Designing a minibinder against the FAS1 domain of mouse Stabilin-1

The target was a FAS1 domain of Stabilin-1, a scavenger receptor from the mouse. Its binding site consisted mostly of strands and loops, and a helical minibinder of 63 residues lay against it, using its second and third helices.

The target sequence: GPGLLQQLDSVPAFRLFGEQLKHHKLVAQIEAAKAYTIFVPTNHSLETQGNNSVLGIDTVRHHVILGEALSVEVLRKGGHRNSLLGPAHWLVFYNHSGQPEVNHMPLEGPLLEAPGSSLFGLSGIL

The starting binder: MTKEELKEDARRLLEEALRKTGGNERAGFKLFFERYGERIEPSEQEDAAEVLVEIRREYRARQ

Here is the predicted structure of the unmutated complex.
């Protein structure tokens, strides 16, 4: 399937976070995993909540799950996963009347599912 | 801590986080997740994660 950068480049709303992944040199690590899920703060989220500042690498890692390409349906069932940031840095899923939330933030914008990769727009920064 | 103790601790931390952020739920939950994660010992990781799911579910049930 397409690589992570190609997938991110296909979605204008994900551009700023894609730049953060490149800046911190995380793309190769993520692509080396068998599968992955990324909760991608949209450009709008980064512009309104991050003042367009560079995110710390630990913040960026909090948005990534290695080892699984989760579907929206799995998110709607609820539960939790560890993030790339490590144990105790969970991603907690909740189904709010059909709309998935991660750590109390609704998903927004494009929800992309491909073999081995899931990219879901997020309405905030973790 | 037992799972029950972790859950009571989580309730107190969430209440405090929401109060400190002036009722801004997004900021409050972000602070809560940070504070809660800092308190968890490695042996408590699985129980703590389950508690987070339960606490989040309880919170939404009240809305």
């Amino acid at each position: 399937g397409p690589g992570l950068l190609q997938q991110l480049d296909s979605v204008p709303a994900f551009r700023l976070f894609g730049e953060q992944l490149k800046h911190h040199k995380l793309v190769a690590q993520i692509e080396a995993a068998k599968a992955y899920t990324i909760f991608v703060p949209t450009n709008h989220s980064l512009e309104t909540q991050g003042n367009n500042s560079v995110l710390g690498i630990d913040t960026v890692r909090h948005h990534v799950i290695l080892g699984e390409a989760l579907s929206v349906e799995v998110l709607r069932k609820g539960g939790h996963r560890n993030s790339l940031l490590g144990p105790a840095h969970w991603l907690v899923f909740y189904n709010h009347s059909g709309q998935p939330e991660v750590n109390h933030m609704p998903l927004e914008g494009p929800l992309l599912e491909a073999p081995g990769s899931s990219l879901f727009g997020l309405s905030g920064i973790l | 801590m037992t799972k029950e103790e972790l859950k009571e601790d989580a309730r107190r931390l969430l209440e405090e986080a929401l109060r400190k952020t002036g009722g801004n739920e997004r900021a409050g939950f972000k602070l809560f997740f940070e504070r809660y994660g800092e308190r968890i010992e490695p042996s408590e990781q699985e129980d703590a994660a389950e508690v987070l799911v339960e606490i989040r579910r309880e919170y939404r049930a009240r809305q």

All the structures and outcomes here were computed, and none came from an experiment. Each round changed the best design so far, which we call the reference. Changes were always in the binder, and residues numbered above 63 belong to the target.

1. We began with F33S+L52I. F33, on helix 2, rested against the target's V92 and N103, and L52, on helix 3, against W90 and V92. Seemingly, the variant's predicted affinity was lower than the reference's. S33 only grazed A88 and H89, while I52 kept W90 but lost V92. Thinner hydrophobic packing may have been responsible, though neither change was tested alone.

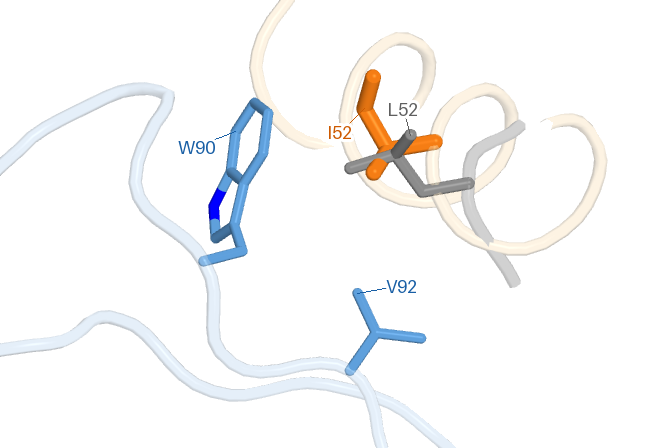
L52I beside target W90 and V92, with the old side chain gray, the new one orange and target residues blue. Throughout, dashed lines are the polar contacts of just the one model drawn; some don't hold up in repeat predictions, and the text doesn't count them.

2. R60Y replaced a helix 3 arginine that lay against Y94 and formed a salt bridge with E101. What it did in the prediction, basically, was reduce binding. The tyrosine touched Y94 and H96 and hydrogen-bonded to E101. Perhaps it gave up the charge pairing while keeping a bulky group there.

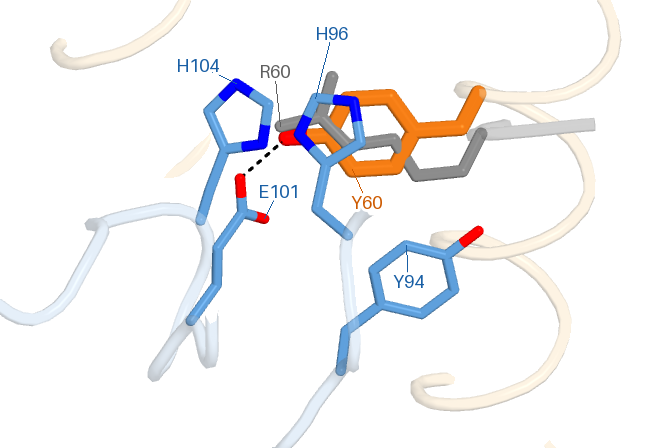
R60Y with target Y94, H96, E101 and H104.

3. Q45E put a negative charge on helix 3, where glutamine had brushed P87, A88 and W90. Our model estimated that binding was essentially unchanged. The glutamate settled against P87, apparently too peripheral a contact to matter.

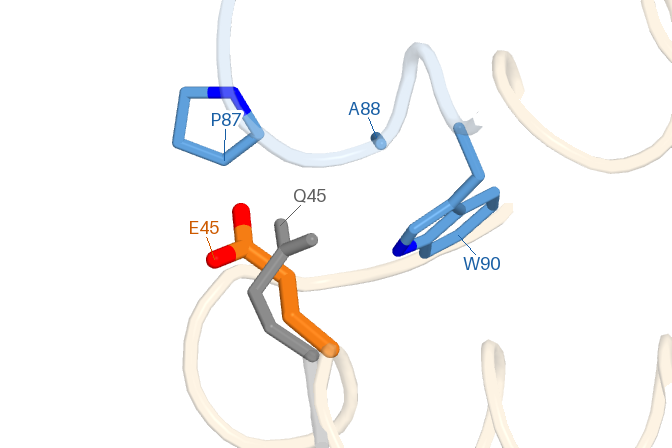
Q45E near target P87, A88 and W90.

4. A49H enlarged a helix 3 alanine nestled against H80 and W90. The likely effect, as computed, was neither stronger nor weaker binding. Histidine kept both neighbors and hydrogen-bonded to the G79 backbone, but binder R26 and Y36 lost contacts, possibly offsetting that gain. The starting design remained the reference.

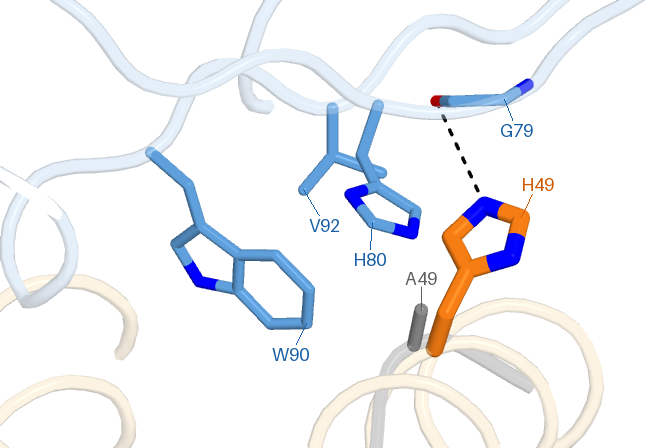
A49H by target G79, H80 and W90, with the old binder laid onto the new pose.

5. R60P exchanged the arginine touching Y94 and E101 for proline. The modeled complex suggested much tighter binding, and this became the reference. Proline made no lasting target contact, and binder R56 stopped packing against H104, so the contacts did not explain the gain. One possibility was that a large residue at 60 interfered with R56, which also reached Y94 and E101.

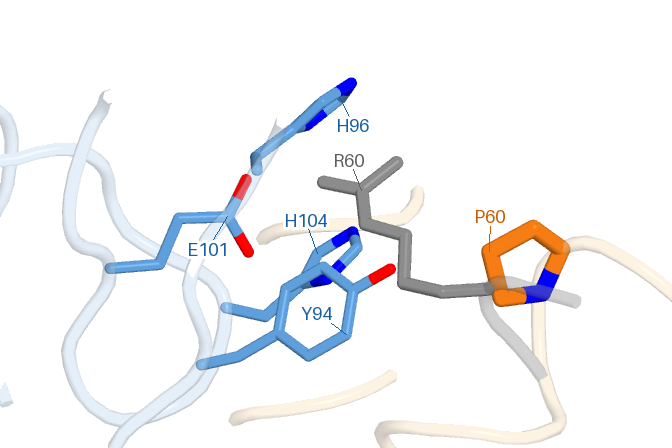
R60P with target Y94, H96, E101 and H104.

6. F29L removed a helix 2 aromatic ring that leaned on H104. Against the reference, its predicted binding was judged equivalent. Leucine still met H104, although the binder shifted and rearranged its hydrogen bonds. Either hydrophobic side chain seemed adequate.

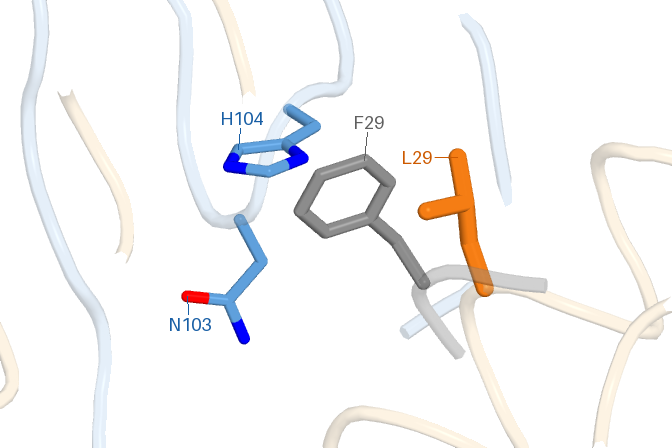
F29L next to target N103 and H104.

7. A49K placed lysine where alanine touched H80 and W90. The variant's computed affinity appeared far lower than the reference's. Lysine retained both neighbors, while binder A48 lost W90. Since histidine had been tolerated earlier, the likelier trouble was a long, positively charged side chain in this snug spot, rather than size alone.

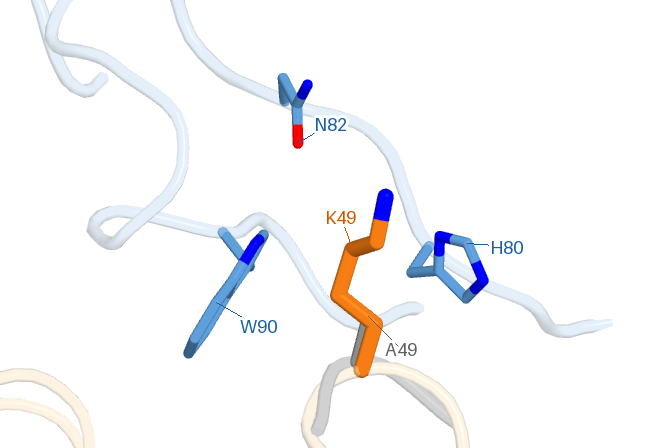
A49K among target H80, N82 and W90.

8. E25S+F33A altered two helix 2 residues: E25 hydrogen-bonded to H104, and F33 covered V92 and N103. Basically, the pair left predicted binding as it was. Serine kept a hydrogen bond to H104 and also packed against it, while alanine fell out of contact. F33 was thus dispensable in this combination, perhaps because new packing, including R56 on H104, compensated.

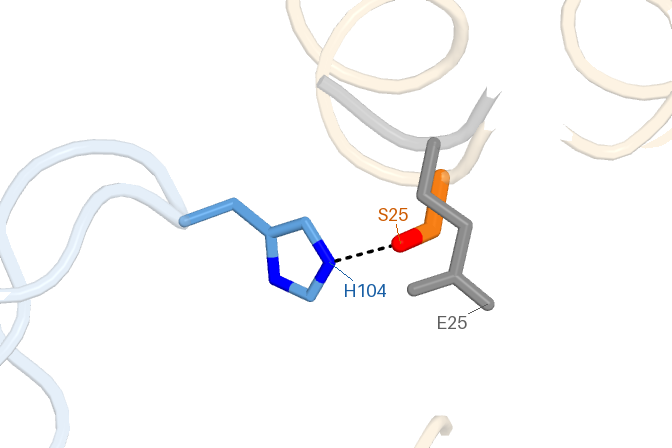
E25S beside target H104.

9. Next came R26Q+Q45A+P60R. R26, on helix 2, hydrogen-bonded to S123, Q45 skimmed P87, A88 and W90, and P60 had no steady partner. Our model estimated that the combination greatly diminished binding. Q26 met M105 and the S123 backbone, A45 touched P87 and bonded through its backbone to W90, and R60 engaged Y94, H96 and E101. Round 5 made the returning arginine the main suspect, but this round could not isolate it.

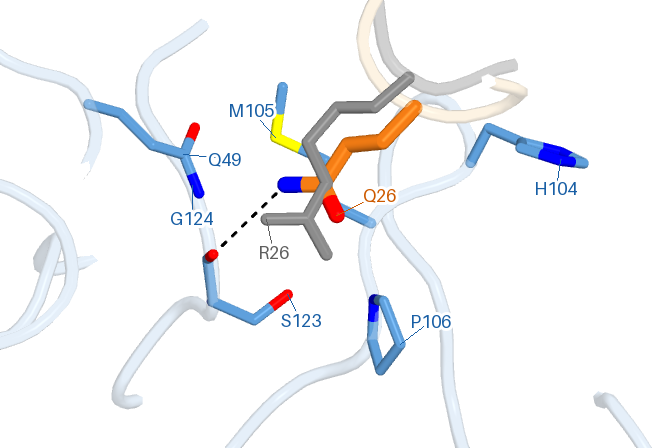
R26Q with target Q49, M105, P106 and S123.

10. F33N+Y36I replaced two helix 2 aromatics, F33 on V92 and N103, and Y36 on W90. The expected effect was weaker binding. Asparagine hydrogen-bonded to H104 and the N103 backbone, isoleucine lost hold of the target, and the binder shifted. The new bonds may not have repaid the lost packing and the hydrogen bonds surrendered by binder E25, R26 and K30.

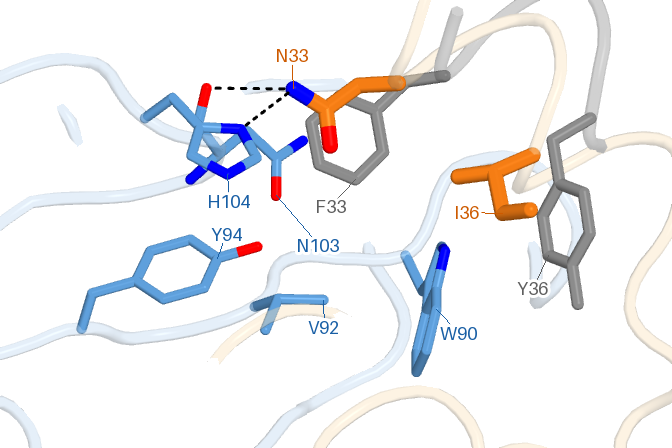
F33N+Y36I facing target W90, V92, N103 and H104.

11. R26Q+Y59F changed the arginine bonded to S123 and a helix 3 tyrosine that just reached H104. The modeled complex suggested slightly tighter binding, and both changes joined R60P in the reference. Q26 lay against M105 and hydrogen-bonded to S123, while F59 and R56 packed against H104. A closer fit around that histidine may have helped, though neither change could claim the credit alone.

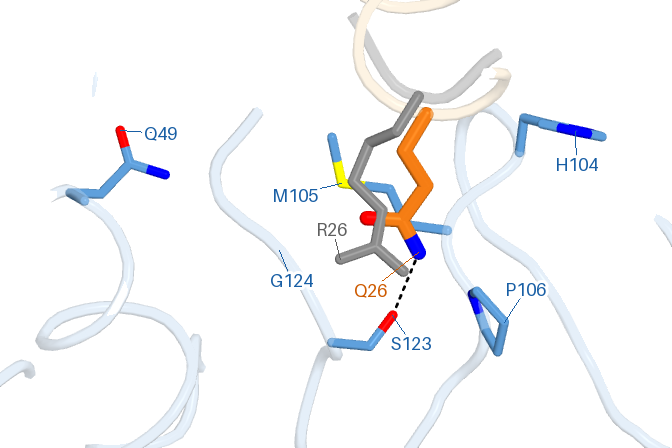
R26Q with target H104, M105, P106 and S123.

12. P60R, now by itself, replaced the proline that sat clear of the target. Compared with the reference, its predicted binding was judged far worse. Arginine regained Y94 and the E101 salt bridge, so attractive contacts were again a poor guide. The result fitted the idea of competition with R56.

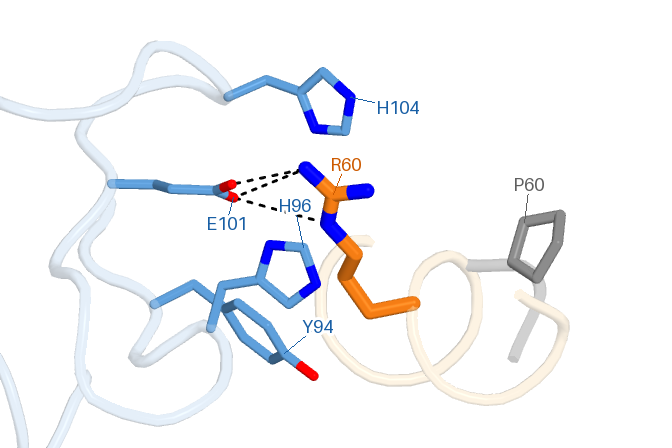
P60R near target Y94, H96 and E101, with the old binder laid onto the new pose.

13. We then came to Y36L+V53E+R56T. Y36 grazed W90, V53 touched G79 and H80, and R56 contacted Y94 and H104 while pairing with E101. Seemingly, predicted affinity was slightly higher, and all three changes entered the reference. L36 had no stable contact, E53 hydrogen-bonded to the backbone and side chain of H80, and T56 kept only Y94. The bonds to H80 plausibly made up for the arginine's lost contacts, but the contributions were not separated.

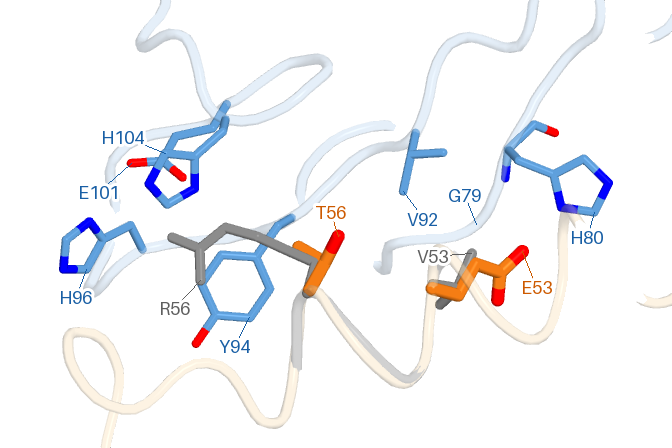
V53E+R56T with target G79, H80, Y94, E101 and H104.

14. R57E reversed the charge of a helix 3 residue resting on Y94. What it did, basically, was leave modeled binding where it stood, so R57 stayed. Glutamate also rested on Y94, suggesting that this contact depended little on charge.

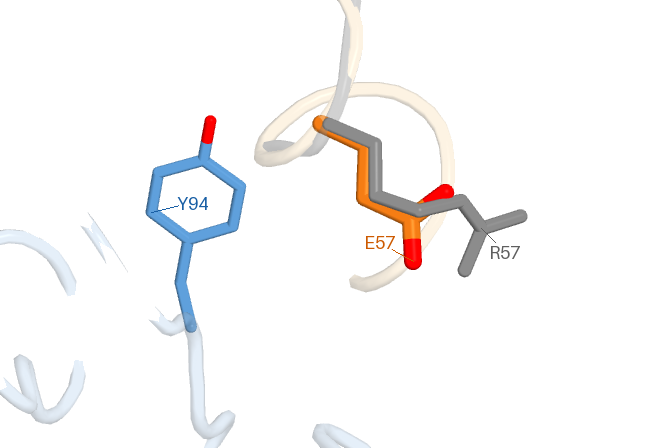
R57E against target Y94.

15. P60R was made in the current reference, where proline still lacked a steady partner. Our model estimated that it boosted binding, and it was carried forward. Arginine packed against Y94, H96 and H104 and formed the salt bridge with E101. Only Y36L+V53E+R56T distinguished this background from that of round 12. Most plausibly, shortening residue 56, a helical turn away, had freed space and left E101 to R60.

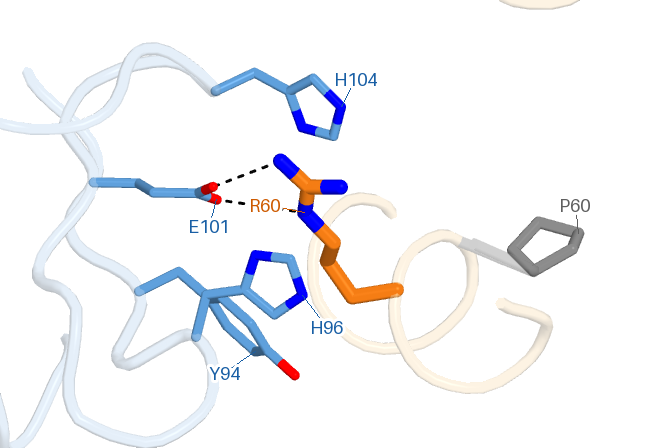
P60R near target Y94, H96, E101 and H104, with the old binder laid onto the new pose.

16. K7L+A17S+Q45A changed two helix 1 residues with no regular target contact, plus the glutamine skimming P87, A88 and W90. The likely effect, by prediction, was neither stronger nor weaker binding, and the reference stood. L7 and S17 stayed out of contact, and a hydrogen bond from the A45 backbone to W90 apparently added little.

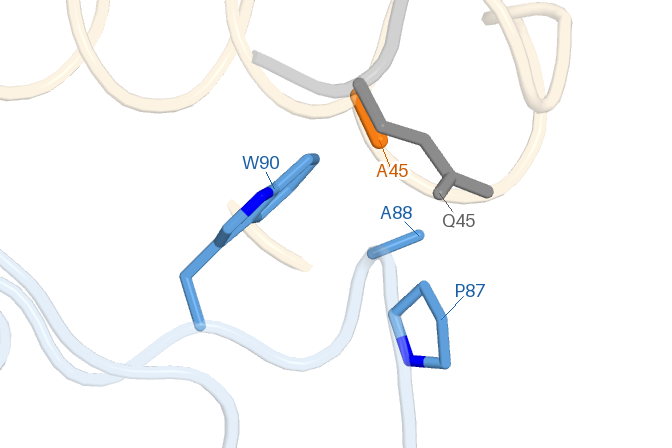
Q45A near target P87, A88 and W90.

The best design came from round 15. It carried R26Q+Y36L+V53E+R56T+Y59F, had a confidently modeled interface, and was predicted to bind far better than the start.

Its sequence: MTKEELKEDARRLLEEALRKTGGNEQAGFKLFFERLGERIEPSEQEDAAEVLEEITREFRARQ

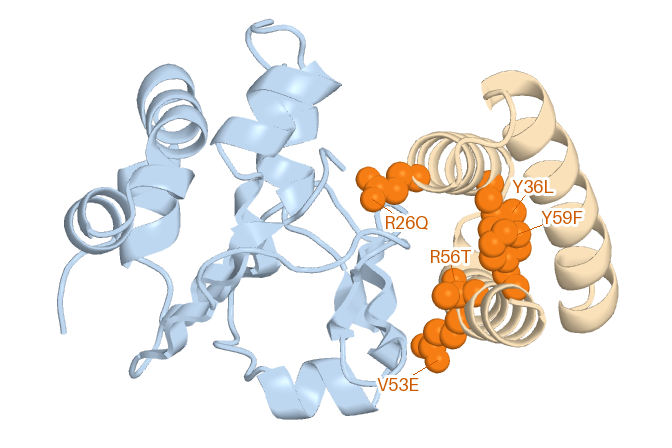
The whole final complex, with the target pale blue, the binder pale orange and side chains that differ from the start as orange spheres.

So what did this target want? The predictions favored a hydrophobic patch over its W90 and V92, supplied by binder F33, I40, A48, A49 and L52. Both combinations that made position 33 polar fared worse, although one with alanine broke even. Position 49 accepted alanine or histidine, whereas lysine was a change to avoid.

Around that patch, the favored design met target H104 with hydrophobic residues at 29 and 59 and a hydrogen-bonding residue at 25. It placed glutamine 26 on M105, lysine 30 at the I125 backbone and glutamate 53 at H80. Positions 45 and 57 seemed permissive.

Above all, the predictions favored a single arginine reaching for target E101, best placed at 60 with a short threonine at 56. They disfavored a large residue at 60 while arginine occupied 56, however appealing its own contacts looked.